# Varying a minibinder against a YecA family protein

A tyrosine flanked by acidic and nonpolar side chains lies at the heart of this site on the target, a YecA family protein from Pseudomonadota. All structures and binding changes described here are computational predictions, not experimental observations.

Target sequence: MSDLYFPSPSTENTATDQGPANRAELQGALCGLLCLNPQTNRNHWYQDLYQQAVANERENEQLTTLFDDTLQSLNSLEFHFTLALPDDDVALSSRIIAMTDWCHGLMYGLSIAGLSDEIELSKDSQGFINDLVKISQADHQLVTEENEDENDFAELCEYLRMGLFVLYNELQPNTATV

Starting minibinder: LNLSPEETRARSRYQHEISGLFPAIQAQLQALYAQVIAAGDDDDRVAELFEEMLRIFMKEASESVDRFVKR

This is the structural model for those sequences.
Amino acid sequence: MSDLYFPSPSTENTATDQGPANRAELQGALCGLLCLNPQTNRNHWYQDLYQQAVANERENEQLTTLFDDTLQSLNSLEFHFTLALPDDDVALSSRIIAMTDWCHGLMYGLSIAGLSDEIELSKDSQGFINDLVKISQADHQLVTEENEDENDFAELCEYLRMGLFVLYNELQPNTATV
Amino acid sequence: LNLSPEETRARSRYQHEISGLFPAIQAQLQALYAQVIAAGDDDDRVAELFEEMLRIFMKEASESVDRFVKR
Repeated sequence: MSDLYFPSPSTENTATDQGPANRAELQGALCGLLCLNPQTNRNHWYQDLYQQAVANERENEQLTTLFDDTLQSLNSLEFHFTLALPDDDVALSSRIIAMTDWCHGLMYGLSIAGLSDEIELSKDSQGFINDLVKISQADHQLVTEENEDENDFAELCEYLRMGLFVLYNELQPNTATV
Repeated sequence: LNLSPEETRARSRYQHEISGLFPAIQAQLQALYAQVIAAGDDDDRVAELFEEMLRIFMKEASESVDRFVKR
């Protein structure tokens, strides 16, 4: 939850509100943009995804901070990237929902950035994309709070981190620092 | 992957650190990382070892998705 404030679902969840459901979905979508679009703009990336204006300066600062933190972590030496999920003291079911929303966000951001069947992906990257679809489609069937489920969740999160690492590095120009 | 040698070593260390989450490949990842350490300044060898570590990890970790989905 990290103090990030998103006004998009204020007190209503209407079909006309196209913003992200949560911080995880938003971060995922940003990651998808950054994978394919080195010109992703710090100042209007949110509007590029959701075609909505940023309502005020507080929201703008939160979105800019999310952009800067995400980009820095994706490019960090040790790949310090972490999924923007709720803290570990939040119920596992809520964290799993956020993880599946992250996967949905990533697929959406990749689509907006131009990923298509015309782009040839390695077997690992194609397998990762296929797995994102599987995870997104299974989110309503998650049920338990057992210790084995916590380990399974941790394994998935590490897979998502490393799958994103592979995809990001495969899709970036080899000289991304320029 | 076209990582700097410094990035490659850092990423191989990370895979070693998380290897306990993946019991089926833990010993393989630990052995490969020991070879990374033993390779010293041989950047080409380290890159080969990291790519093998990454291949092993991606194959095993993708199987956890099937367990998740079958719930």

The binder has 71 residues, and every higher residue number below belongs to the target. Binder helix 3 lies across that tyrosine, Y159, and reaches I135 and L156, while helix 1 runs past L77, F79 and E158. Each mutant is made from the best design so far and compared with it.

## F50M

F50M, in helix 3, is predicted to be neutral and is not kept. The phenylalanine rests against target F165, whereas methionine finds no lasting partner. Binder R11 also loses its hydrogen bonds to the target backbone, which suggests that neither interaction is essential.

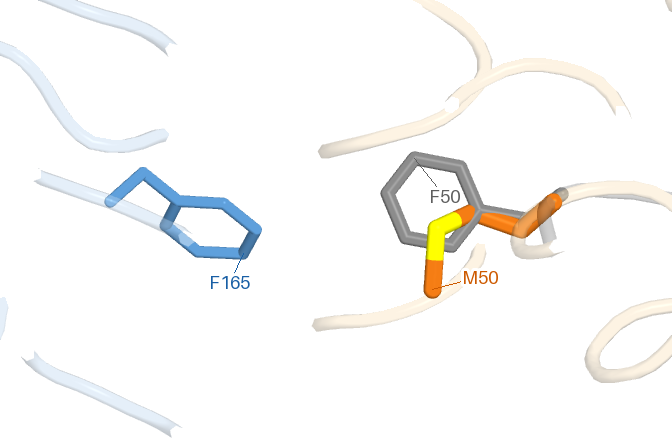
F50M beside target F165, with the old side chain in gray, the new one in orange and the target in blue. Only one of the repeated predictions is pictured each time, with dashes for its possible hydrogen bonds; the text follows the consensus of the predictions, so the two can differ.

## V65E and F68I

With V65E and F68I in helix 3, predicted affinity decreases. V65 sits among target D131, K134, I135, L156 and Y159, and glutamate there brings a negative charge close to D131. Isoleucine at 68 keeps L156 and touches D152, but loses the ring's contacts with I96, M99 and I135. Repulsion, lost packing or both could be responsible.

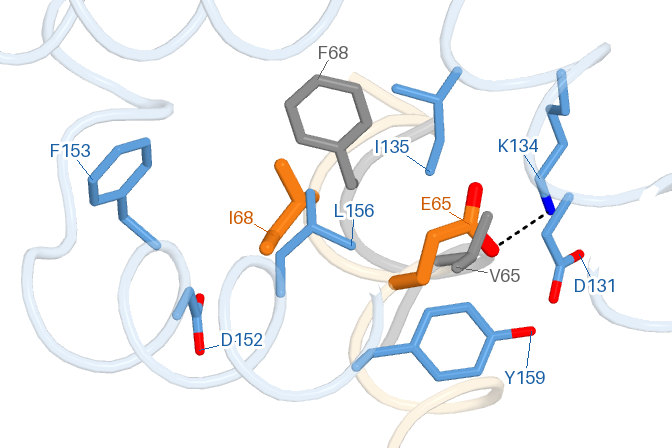
V65E and F68I among target D131, K134, I135, D152, L156 and Y159.

## Q15R and V69L

The mutant carrying Q15R and V69L is predicted to bind worse. Q15 in helix 1 only grazes target M162. Arginine lies against it and forms a salt bridge with E158, but also approaches the positive R161, which may cancel the benefit. In helix 3, leucine at 69 touches K134 as valine does. Neither change can be blamed alone.

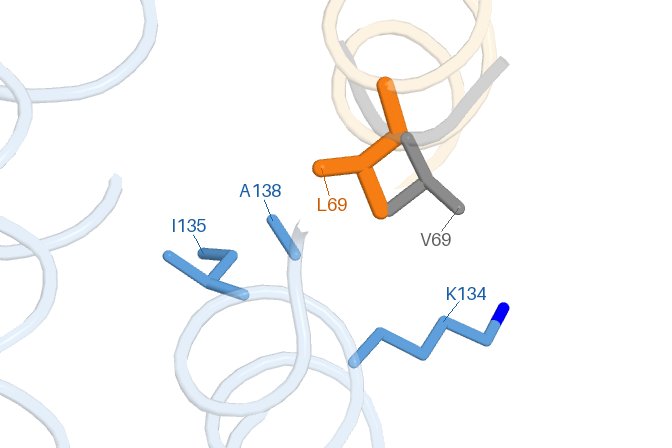
V69L with target K134, I135 and A138.

## R11M

Predicted affinity increases with R11M in helix 1, and this becomes the best design so far. Arginine hydrogen-bonds to the backbone of target S76 and L77 while lying against F79 and F165. Methionine gives up those bonds, keeps both rings and adds M162. Elsewhere, binder S62 gains a hydrogen bond to D131.

A plausible reading is that arginine suits this nonpolar patch poorly: stripping water from a charged group can cost more than its hydrogen bonds repay.

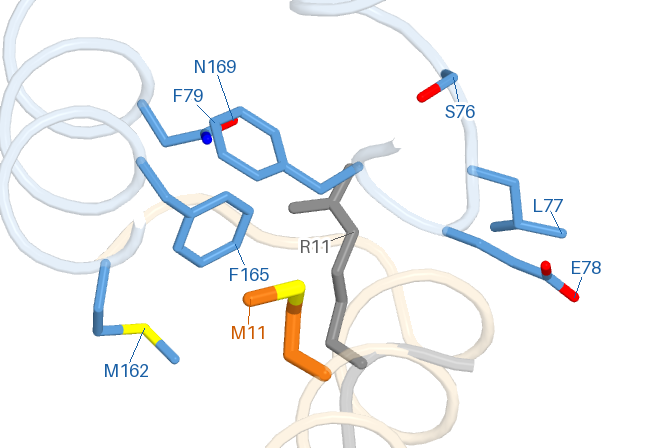
R11M with target S76, L77, F79, M162 and F165.

## L1H and L3M

Together, L1H and L3M in the N-terminal loop leave predicted affinity about the same and are not carried forward. Histidine trades packing against target V166 and N169 for a backbone-to-backbone hydrogen bond with N169. Methionine at 3 keeps F165 but loses N169. This end seems able to settle in more than one way.

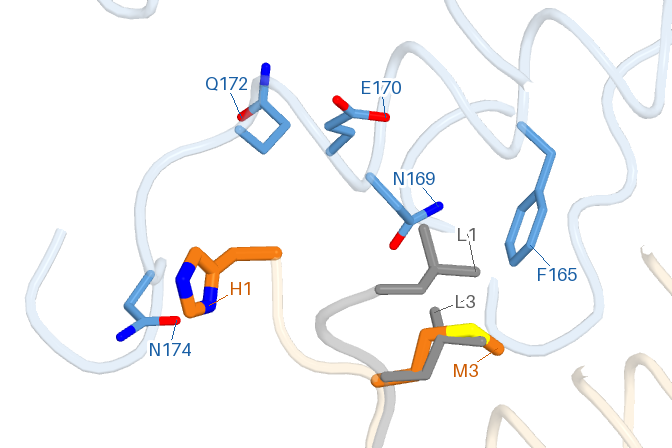
L1H and L3M near target F165, N169 and E170, with the old binder laid onto the new pose.

## A10R and M58V

The pair A10R and M58V underperforms in silico. In helix 1, arginine touches target L77 and E78 just as alanine does, with no new salt bridge. In helix 3, M58 reaches D124, Y159, M162 and G163, while the short, branched valine retains only D124. That lost reach is the likelier cause, though the changes are not separated.

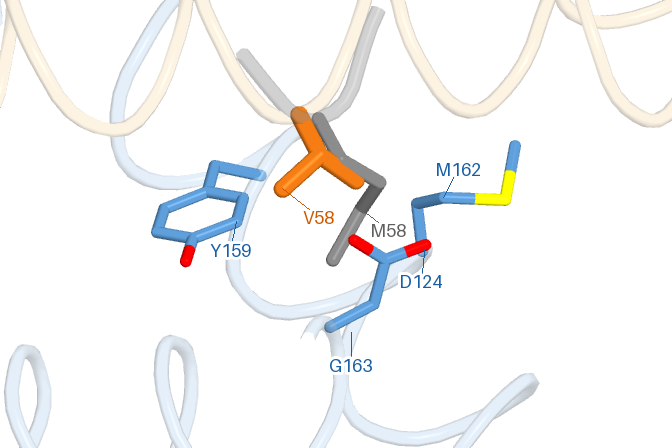
M58V with target D124, Y159, M162 and G163.

## F22N

F22N, in the loop after helix 1, is predicted to be deleterious. The phenylalanine lies against target E155 and E158, and asparagine holds on to neither. Glutamates have nonpolar carbons beneath their charged tips, so a broad ring can probably gain useful packing even on this acidic surface.

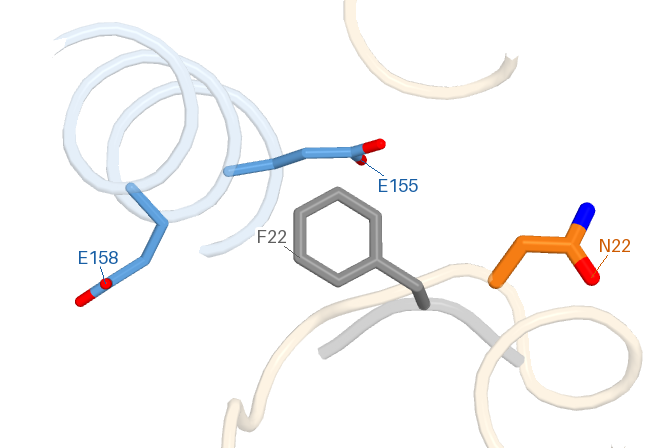
F22N beside target E155 and E158.

## I18R and M58Y

Combining I18R and M58Y is neutral by the score, so neither is kept. Arginine in helix 1 preserves the isoleucine's contact with target E158 and adds a salt bridge, but sits near the like-charged R161. Tyrosine at 58 keeps D124 and Y159, exchanging M162 and G163 for V166. Gains and losses may balance within each position or between them.

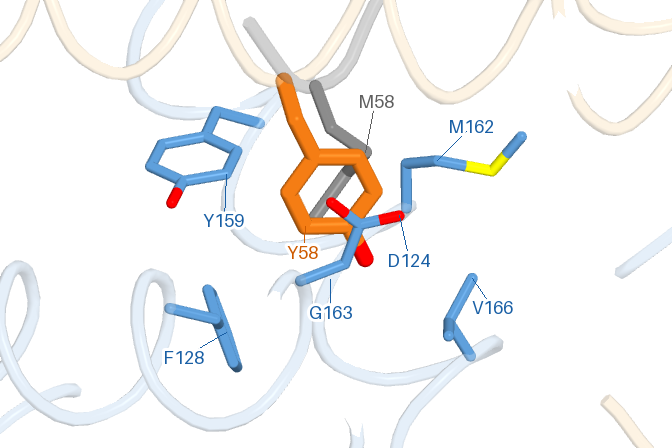
M58Y among target D124, F128, Y159, M162, G163 and V166.

## V65H

Predicted affinity decreases sharply with V65H. Histidine gains a hydrogen bond to target D131 but loses the valine's contacts with L156 and Y159, and binder S62 loses its own bond to D131. This single change suggests that the pocket prefers a compact, nonpolar side chain, in keeping with the earlier mutant containing V65E.

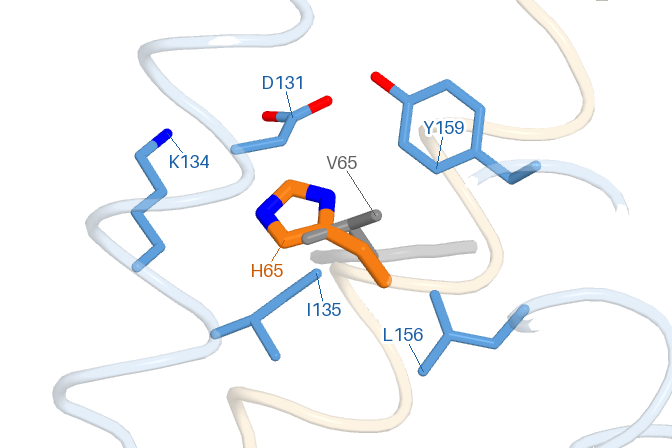
V65H among target D131, K134, I135, L156 and Y159.

## Y14Q and M58K

The mutant with Y14Q and M58K is predicted to bind far worse. Y14 in helix 1 hydrogen-bonds to target E158 and R161 and leans on R161 and M162, whereas glutamine bonds to the backbone of F79. Lysine at 58 keeps Y159 and pairs with D131, leaving D124, M162 and G163.

The whole binder shifts, and its M11 loses F79 and M162. Uncovering this nonpolar surface may explain the drop, although each change's share is unknown.

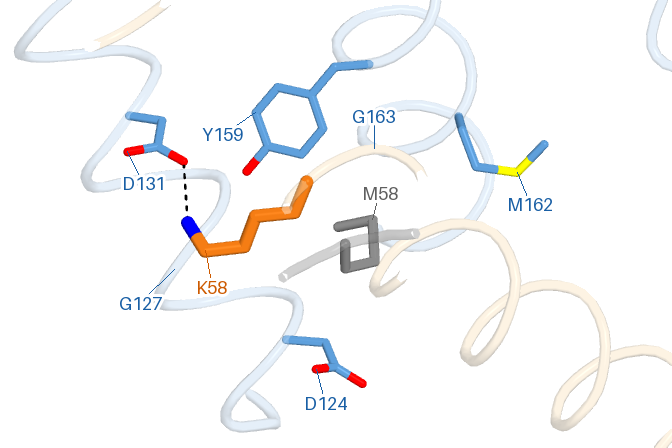
M58K with target D124, D131, Y159, M162 and G163.

## F50W

F50W makes little difference to predicted affinity and is set aside. In the best design so far, F50 only brushes target F165, and the larger tryptophan restores a fuller contact. Since methionine is also neutral here, position 50 appears to contribute little.

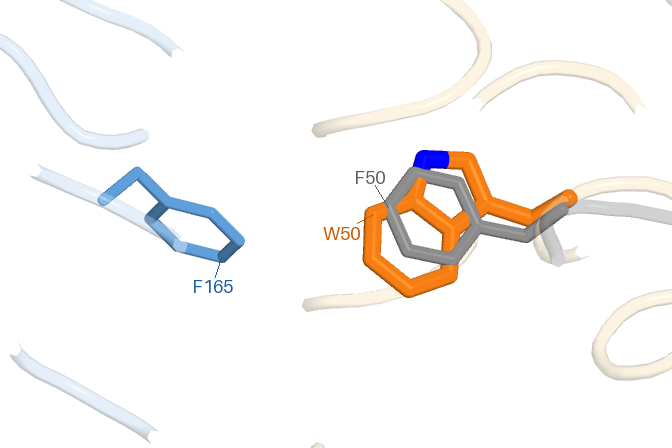
F50W next to target F165.

## Y14R

Y14R performs about equally in silico, so the tyrosine stays. Arginine still lies against target R161, despite their like charges, but loses the M162 contact and the hydrogen bonds to E158 and R161. Those bonds therefore seem dispensable, or are offset as binder F50 and F57 gain contact with F165 and E158, respectively.

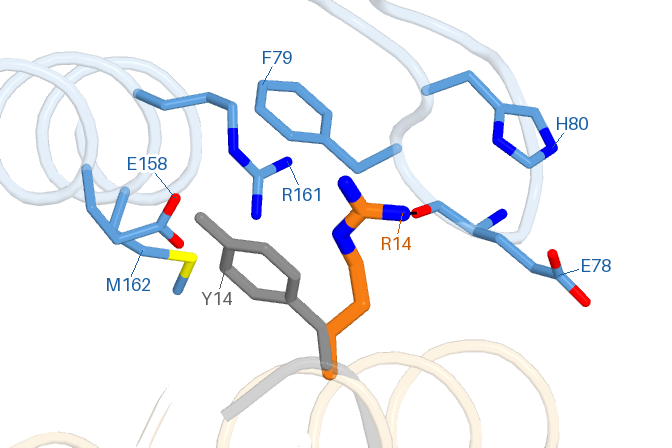
Y14R with target E78, F79, E158, R161 and M162.

## N2K and M11Q

N2K with M11Q is predicted to be neutral, and neither is adopted. N2, in the N-terminal loop, hardly reaches target N174, and lysine has no stable partner. Glutamine at 11 keeps F165 but loses F79 and M162. Unless N2K masks a loss, this hints that R11M helps more by removing arginine than by adding methionine's packing.

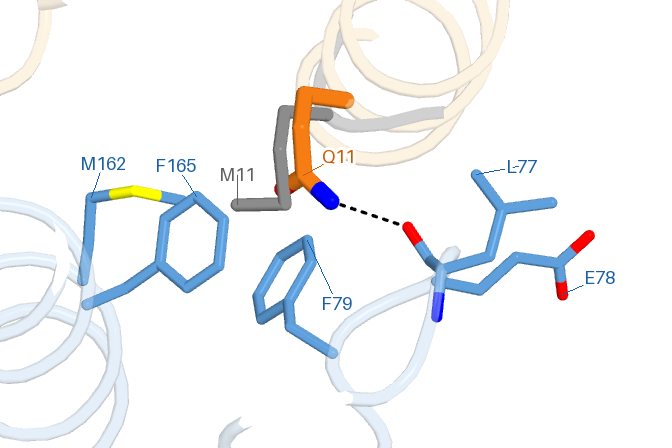
M11Q with target L77, E78, F79, M162 and F165.

## Q15W

Q15W is inferior by the score. Both side chains touch target M162, but with tryptophan present, binder L54 loses M162 and S62 loses its hydrogen bond to D131. Extra bulk at 15 may disturb how helix 3 sits, which would also fit the mutant containing Q15R.

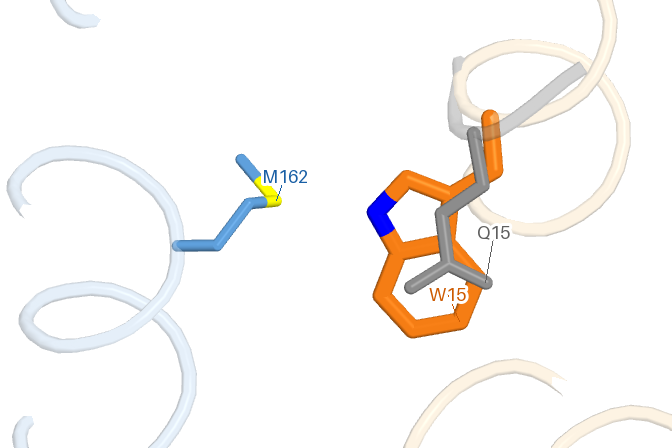
Q15W beside target M162.

## M58F and V69W

With M58F and V69W, predicted affinity holds steady, and the best design so far stands. Phenylalanine keeps all of the methionine's partners and adds target V166. Tryptophan leaves K134 for I96, T100, I135 and A138. The contacts do not explain why this wider coverage brings no gain.

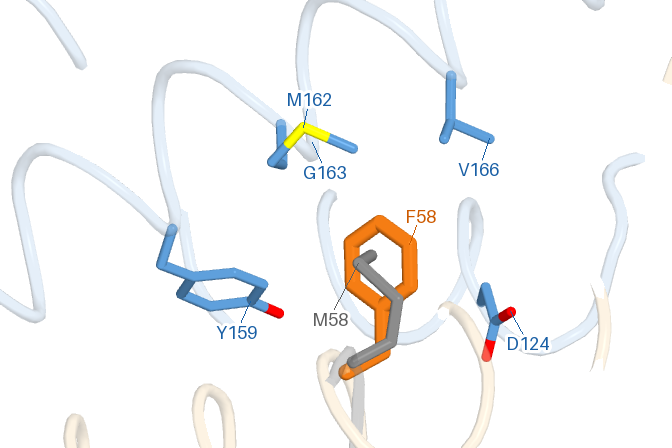
M58F among target D124, Y159, M162, G163 and V166.

## E7K and A61G

The mutant combining E7K and A61G outperforms the best design so far in silico, and both changes are carried forward. In helix 1, lysine keeps the glutamate's contact with target L77 and extends to F165, and its charge may better suit an acidic target. In helix 3, glycine only skims Y159, where alanine rests against it, while nearby binder F57 gains E158. Removing the methyl group might let the helix settle differently, but either change could supply the benefit.

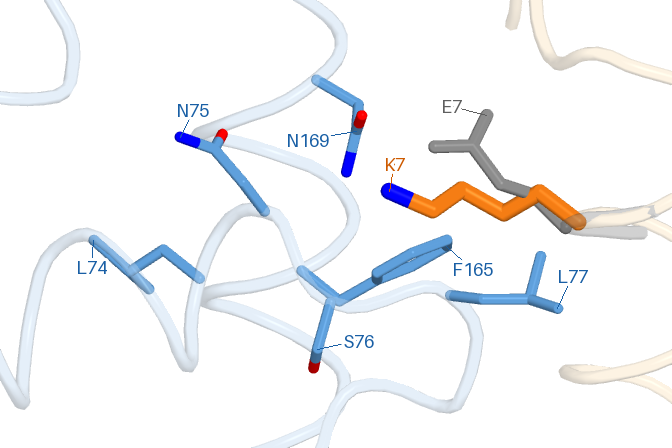
E7K with target L74, N75, S76, L77, F165 and N169.

## G61Y and V69Q

G61Y with V69Q is predicted to be strongly deleterious. Unlike glycine, tyrosine presses on target E158 and Y159, but binder M58 loses M162 and G163, and V65 loses L156. Glutamine at 69 keeps K134 and gives up A138. The pattern suggests that a large ring at 61 props helix 3 away from the target, although V69Q may contribute.

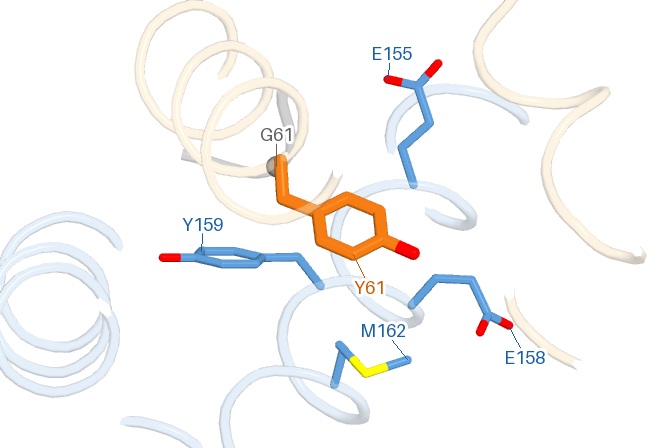
G61Y with target E155, E158, Y159 and M162.

## The resulting design

The best design overall carries E7K, R11M and A61G. It is predicted to bind far better than the start, and its interface is modelled with confidence.

Final sequence: LNLSPEKTRAMSRYQHEISGLFPAIQAQLQALYAQVIAAGDDDDRVAELFEEMLRIFMKEGSESVDRFVKR

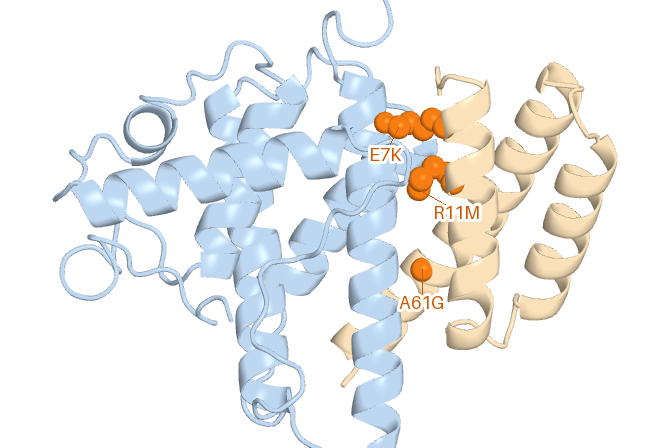
The whole complex, with the target in pale blue, the binder in pale orange and the side chains that differ from the start as orange spheres.

## What this target wants

The predictions favor a closely fitting, largely nonpolar face on helix 3. Compact V65 sits against target I135, L156 and Y159, and aromatic F68 reaches I96 and M99. Position 58 appears to need a long or aromatic uncharged side chain, since mutants with phenylalanine or tyrosine match methionine while those with valine or lysine fall behind. Position 61 seems best kept small. The evidence for 58, 61 and 68 comes only from paired changes.

Along helix 1 and the following loop, the predictions favor an uncharged residue at 11 near target F165 and a ring at 22 against E155 and E158. Lysine at 7 is favored in combination with glycine at 61. Positions 1 to 3 and 50 tolerate the changes tried, and 14 accepts arginine.

The models argue against larger polar or charged residues at 65, and probably against added bulk at 15 or 61. Arginines that pair with target E158 also meet R161, and mutants carrying them show no predicted gain. Above all, avoid trading the packing around target Y159 for a new hydrogen bond or salt bridge.